Minibinder changes against an archaeal tyrosine phosphatase domain protein

A phenylalanine on a short helix marked one side of the site on this target, an archaeal tyrosine specific protein phosphatases domain-containing protein. A neighboring helix offered a proline, a cysteine and a tyrosine. The binder was a helical minibinder of 67 residues.

Target sequence: MIECFGIYIGDETDCFWNNRNGWSVVHACKHPCHCYAVGYKGNLHSNHPSYLIFRRESHLVLNLVDMDRLDNRFMHPIIMAFYSFMDEMEGQKILIHCNRGESRAPSLAILYLAKHASKIPNDSFKAAKQSFKKVYPLYNPGRGFSNYLQQYWNSL

Starting binder: SRFKSMSREEKKEMLKEFFRKFPGFFSFFAHPEFLALFDDLDNLDLDFFDEQFLKFMYRLYKKFFLQ

Computed backbone of the complex, before any changes:
Amino acid sequence: MIECFGIYIGDETDCFWNNRNGWSVVHACKHPCHCYAVGYKGNLHSNHPSYLIFRRESHLVLNLVDMDRLDNRFMHPIIMAFYSFMDEMEGQKILIHCNRGESRAPSLAILYLAKHASKIPNDSFKAAKQSFKKVYPLYNPGRGFSNYLQQYWNSL
Amino acid sequence: SRFKSMSREEKKEMLKEFFRKFPGFFSFFAHPEFLALFDDLDNLDLDFFDEQFLKFMYRLYKKFFLQ
């Protein structure tokens, strides 16, 4: 995992970190984290109360897949819950992870760092990405996240 | 890949070895039904896990046991 401006970004192997070291964790992946936190296989019904977001104490678990197209109706509530969690856990060790550490988790991190923490430019996704890649060179958003952040940057 | 050639028994043994070494892996956020599987690893039901999970566990097993 890599530290960027006081937060940590990682991959599926960093999901090992239990609360032994006082970490707060955002699990930015459906597999395995959302599935096994909520208790389902395959697809969850869209009317389930944890369909997008599940939280247990210092763990926020998000139903995120690195899809080629992202739907703002689902992404906007997820991002708002993520901001709220990050603001609540400010001052603690915070890990944001996904499976590869390349798209989902760092895409959430760039939003937080630009818009809530004011650590990188908020002018555009392009400007934020350029600055962020200097400290997190692994950033490689999938087509869905790249297009979504480009389109919705000013409203997130 | 090695995962494709693994027998059902080899996949089960992989999970048992992993969870014996790392017993707290999901303990703080996982659903109680999932956590109950770790109470009796000798009777672990492989059919509880889908293919996606078994592939994920194989990637972790390879990193921590085979490297």

All structures and effects here were computed, by comparing predicted interfaces, and none was measured. Each mutant was built on, and compared with, the best design up to that point, called the parent.

The first mutant was F29L/A30L/L60N. F29, in binder helix 2, lay against target H27, C33, A37 and H59; the backbones of F29 and A30 hydrogen-bonded to target R56; and L60, in helix 4, touched target T13. Computed binding went up, and this became the parent. L29 settled against target P32, C33 and Y36 and made a backbone hydrogen bond with A37, while L30 only grazed the target. N60 hydrogen-bonded to target E12 and T13. An amide plausibly suited those polar neighbors better than leucine, though no change was tested alone.

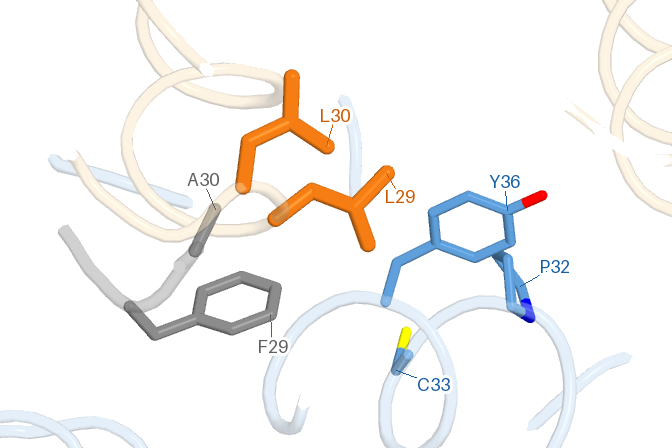
F29L and A30L near target P32, C33 and Y36, with old side chains in gray, new ones in orange and target residues in blue. Dashes in these pictures mark polar contacts in a single prediction; the description keeps to bonds found in a majority of the models.

In L29I/F56V/R59K, the changes fell on L29, beside target P32, C33 and Y36, and on two helix 4 residues: F56, which covered target E12, F16 and P32, and R59, which formed a salt bridge with E12. The mutant was predicted to bind far more weakly and could not be placed reliably. Valine lacks the reach of a phenyl ring, and lysine offers fewer hydrogen bonds than arginine, but the isoleucine may also have contributed.

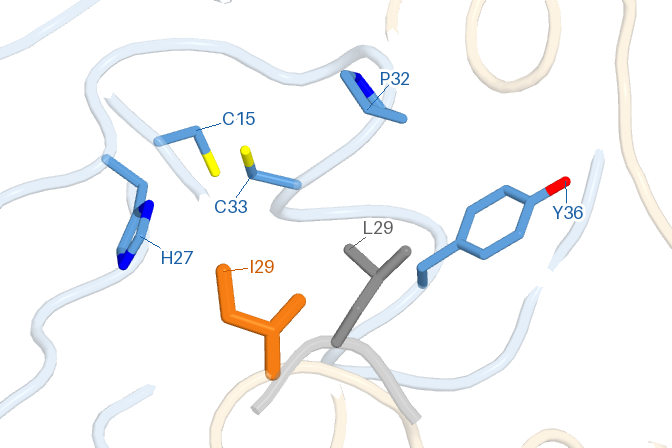
L29I with target C15, H27, P32, C33 and Y36.

Q52G removed a helix 4 side chain that rested against target H31 and hydrogen-bonded to it. Computed binding fell sharply. Glycine made no lasting contact, and the hydrogen bond from binder D50 to target Y36 also disappeared. Losing the amide probably mattered, as may glycine's tendency to loosen a helix.

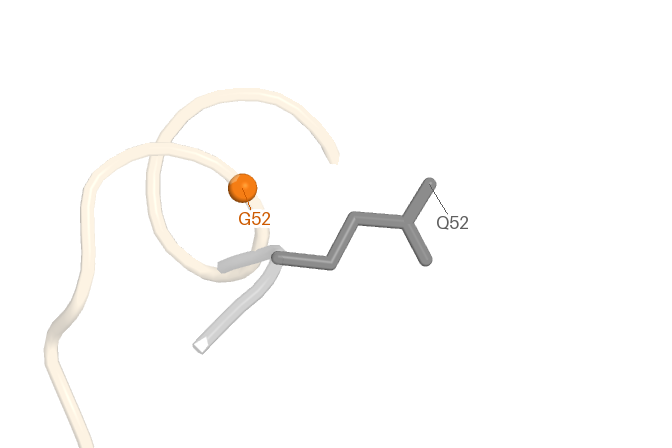
Q52G, with no target residue close enough to be drawn.

L29W/M57I/F64V altered L29 again, along with M57, which touched target F16, and F64, which lay across target T13, F16 and W17. Predicted binding was weaker. W29 reached target H27 but lost P32 and Y36; I57 had no regular contact, and V64 only brushed target W17. The shorter, branched helix 4 side chains probably left the target's aromatic patch less covered, although the tryptophan's share was unknown.

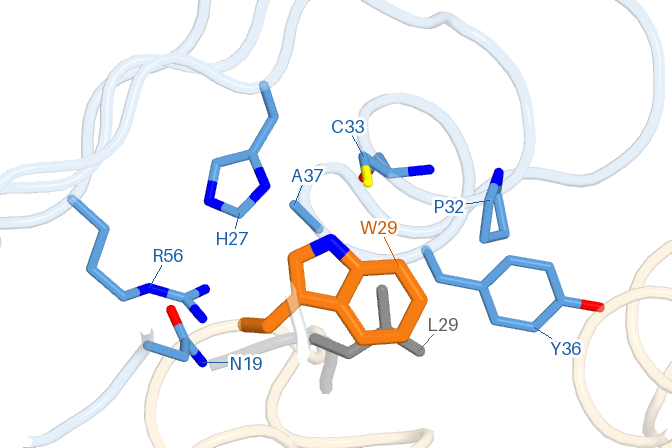
L29W with target H27, P32, C33, Y36, A37 and R56.

L66S changed a loop residue near the binder's C terminus that had no consistent contact with the target. Computed binding rose, and the serine was carried forward. It made no lasting contact either, so the interface did not explain the gain. A polar residue may simply have suited the tail better.

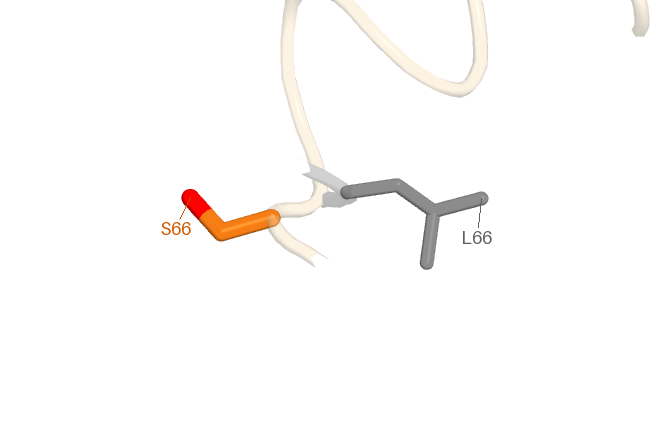
L66S, with no target residue near enough to appear.

Next came S27V/L29F/K63H. In helix 2, S27 grazed target R56 and L29 met target C33, Y36 and A37; in helix 4, K63 hydrogen-bonded to target T13. This mutant was predicted to bind more weakly. V27 stayed marginal, and F29 extended to target C15 and H27. H63 touched target T13 without a hydrogen bond, and binder N60 lost its bond to that threonine too. The polar losses may have outweighed the ring's wider contact.

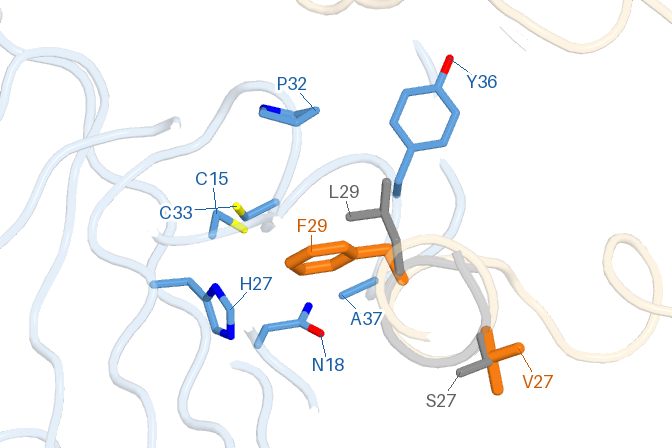
L29F and S27V near target C15, H27, C33, Y36 and A37.

F28M replaced a helix 2 ring that sat against target H27, H59 and V61, with its backbone hydrogen-bonded to target R56. Computed binding dropped steeply, and no dependable pose emerged. In this parent, a flexible methionine apparently could not stand in for a flat ring against the histidines and valine.

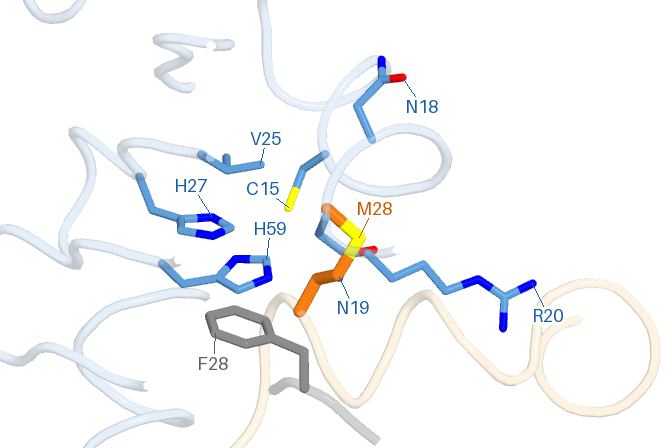
F28M with target N19, V25, H27 and H59.

F22E put a carboxylate in the loop after helix 1, where F22 had nestled against target F16 and W17. Predicted binding was much weaker, with the binder's position left uncertain. The likely cause was the exchange of a nonpolar ring for a charge that is costly to bury against aromatic side chains.

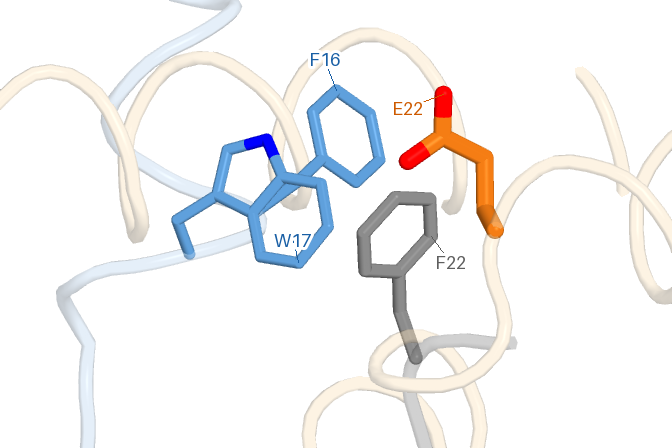
F22E beside target F16 and W17.

In F25P, proline took the place of a helix 2 ring that contacted target C15 and F16. Computed binding went down a long way. The pose shifted: P25 made a backbone hydrogen bond with target N18, and binder F26 reached target W17, but binder F18 and F22 came off target F16. Proline lacks both the aromatic ring and a backbone NH, so it probably disturbed the helix as well as the packing.

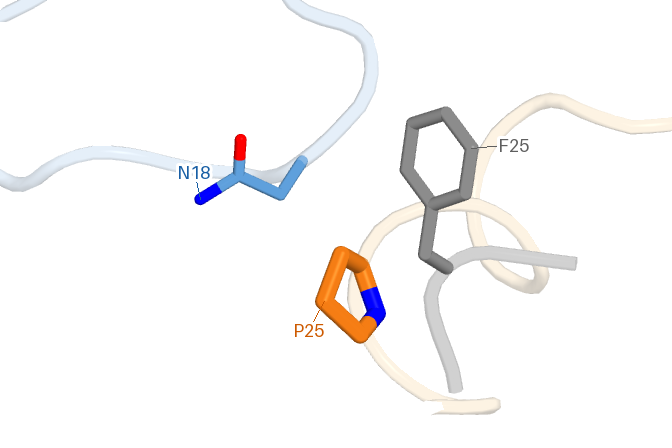
F25P near target N18.

E33K reversed the charge of a helix 3 residue with no regular target contact. Computed binding stayed about the same, and the parent was retained. K33 lay against target G39 and hydrogen-bonded to its backbone. Binder L29 and L30 gained backbone bonds to target R56, while L29 lost its bond with target A37 and binder F28 left target H27 and V61. The gains and losses seemed to cancel.

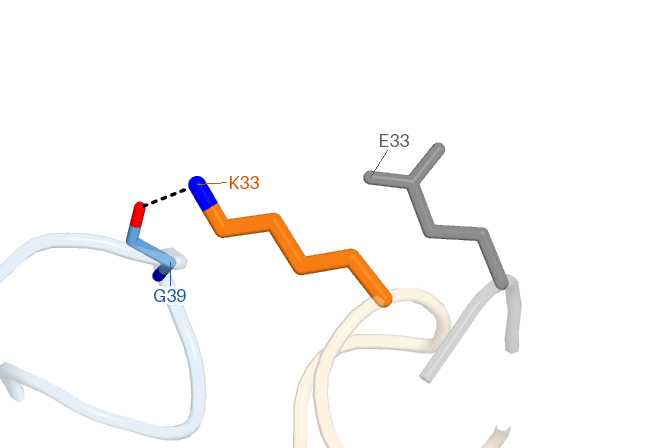
E33K beside target G39.

F22E/F64M changed two rings on the same patch, F22 against target F16 and W17 and F64 against target T13 and F16. The mutant was predicted to bind far more weakly and had no trustworthy pose. F22E had done as much alone, so little could be learned about the methionine.

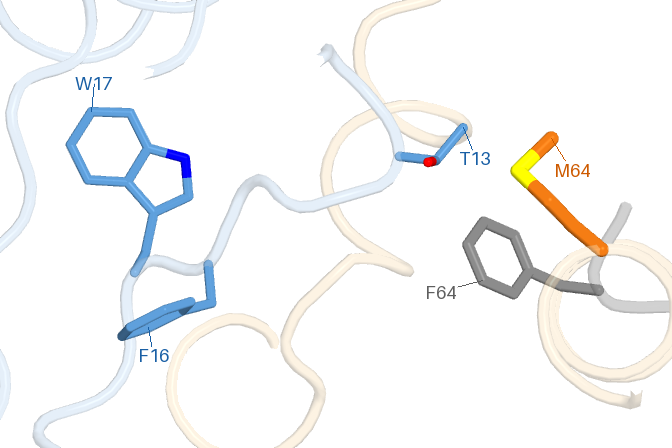
F64M with target T13, F16 and W17.

K21R/F28M paired a change at helix 1 residue K21, which made no sustained target contact, with replacement of the ring against target H27, H59 and V61. Computed binding fell heavily, again without a reliable placement. The result matched F28M alone on this parent, and the arginine offered no evident rescue.

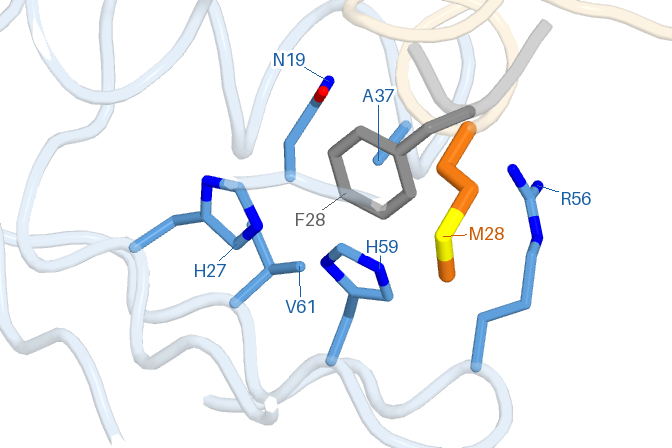
F28M with target H27, R56, H59 and V61.

D47N/F49G/F53L covered the loop before helix 4 and the helix itself. The D47 backbone hydrogen-bonded to target K41, F49 leaned on target Y36, and F53 met both Y36 and P32. Predicted binding went far down, and the pose was undetermined. Asparagine could in principle keep a backbone bond, so suspicion fell on the loss of the rings around the tyrosine, though the changes were not separated.

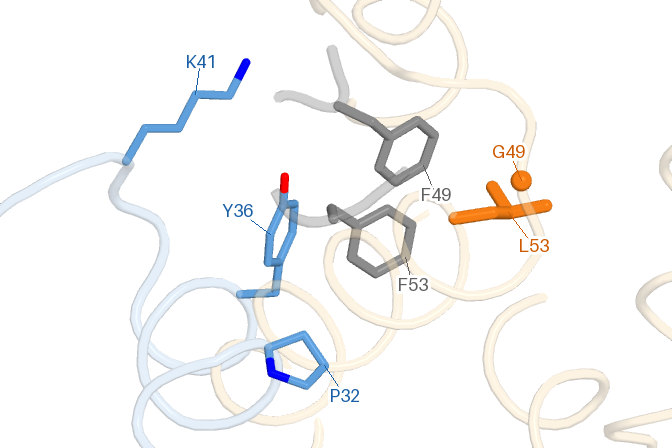
F53L and F49G near target P32, Y36 and K41.

E33K/L37A changed two helix 3 residues, neither in consistent contact with the target. This mutant was predicted to bind more tightly and became the parent. As with E33K alone, K33 bonded to the target G39 backbone, binder L29 and L30 bonded to target R56, and binder F28 withdrew from target H27 and V61. Since the lysine alone had been neutral, L37A appeared to make the difference, at least alongside K33. A37 in the binder had no lasting target contact, so its effect was presumably indirect.

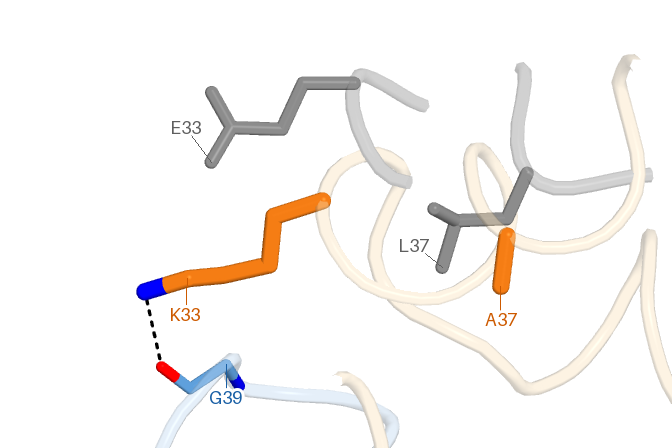
E33K and L37A, with target G39.

G24T/L29W returned to helix 2, where G24 skimmed target N19 and L29 now touched target H27 and C33 and bonded through its backbone to R56. Computed binding went down. T24 remained peripheral, while W29 lay against target P32, C33, Y36 and A37 without the R56 bond. Every mutant that put an aromatic residue back at 29 had lowered predicted binding, suggesting that leucine fitted better, but each carried other changes.

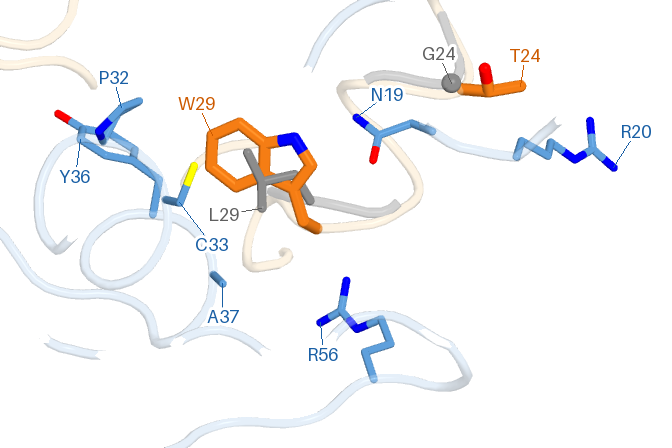
L29W and G24T near target N19, P32, C33, Y36, A37 and R56.

F28M was then made in the current parent, where the ring touched target N19 and the backbone bonded to target R56. Computed binding was essentially unchanged, and F28 was kept. M28 preserved the N19 contact but not the backbone bond. In contrast with the earlier parent, the ring no longer sat against target H27, H59 and V61, which may explain why methionine was now tolerated.

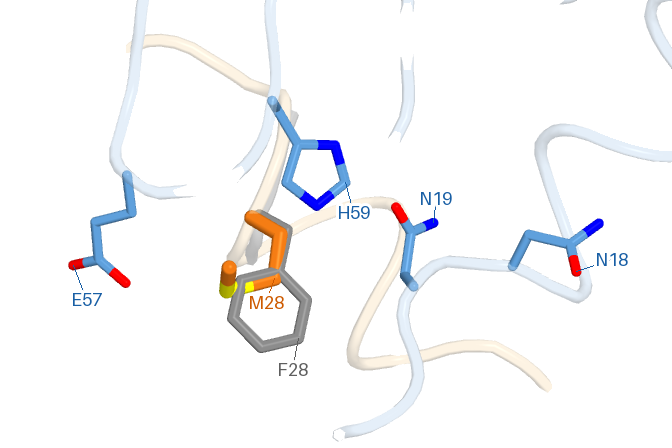
F28M with target N18, N19, E57 and H59.

F48E changed a loop residue whose backbone hydrogen-bonded to target K41. Predicted binding held about level, and the parent stood. E48 kept that bond but formed no salt bridge with the lysine, and binder F34 lost contact with target Y40. A contact made through the main chain probably depended little on the side chain.

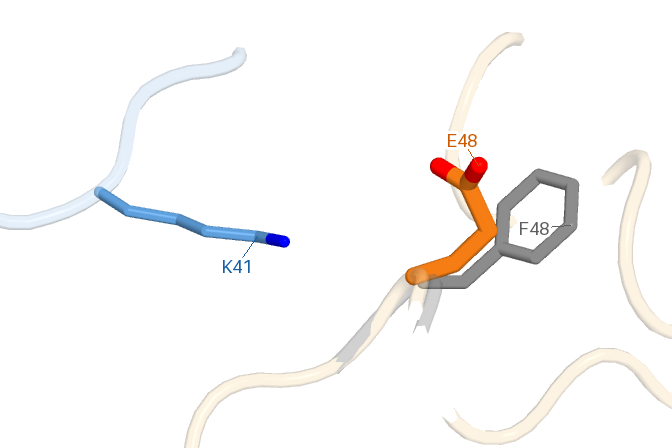
F48E beside target K41.

The best design overall was the E33K/L37A mutant, which carried F29L/A30L/E33K/L37A/L60N/L66S relative to the start. It was predicted to bind far more tightly than the starting binder, with a confidently modelled interface.

Final binder: SRFKSMSREEKKEMLKEFFRKFPGFFSFLLHPKFLAAFDDLDNLDLDFFDEQFLKFMYRNYKKFFSQ

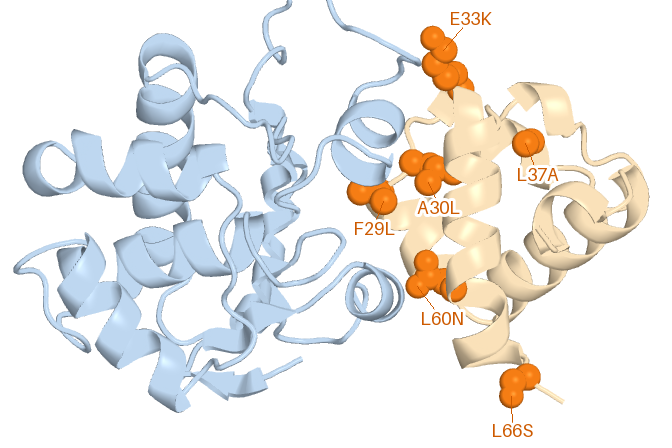
The whole final complex, with the target in pale blue, the binder in pale orange and side chains that differ from the start as orange spheres.

The predictions favored broad nonpolar cover over two parts of the target. Around target F16 and W17, this came from binder F18, F22, F25, F56, M57 and F64, with the clearest single-change evidence at 22 and 25. Around target P32, C33 and Y36, it came from leucines at binder 29 and 30 and rings at 34, 49, 53 and 56, where the evidence came from contacts and combined changes.

Beside these patches, the predictions favored polar partners: binder Q52 for target H31, R59 for target E12, N60 for target E12 and T13, and K63 for target T13. Only Q52 was tested alone. Backbone hydrogen bonds to target R56, Y36 and K41 completed the interface, and position 48 tolerated glutamate. Away from the target, serine at 66 and alanine at 37, the latter together with K33, were preferred to leucine.

The changes to avoid, by these predictions, were an acidic residue at 22, proline at 25, glycine at 52 and, less certainly, bulky rings at 29 or smaller side chains in place of the rings at 49, 53, 56 and 64. Phenylalanine was the safer choice at 28, where methionine was tolerated only once that position had moved off the target's histidines.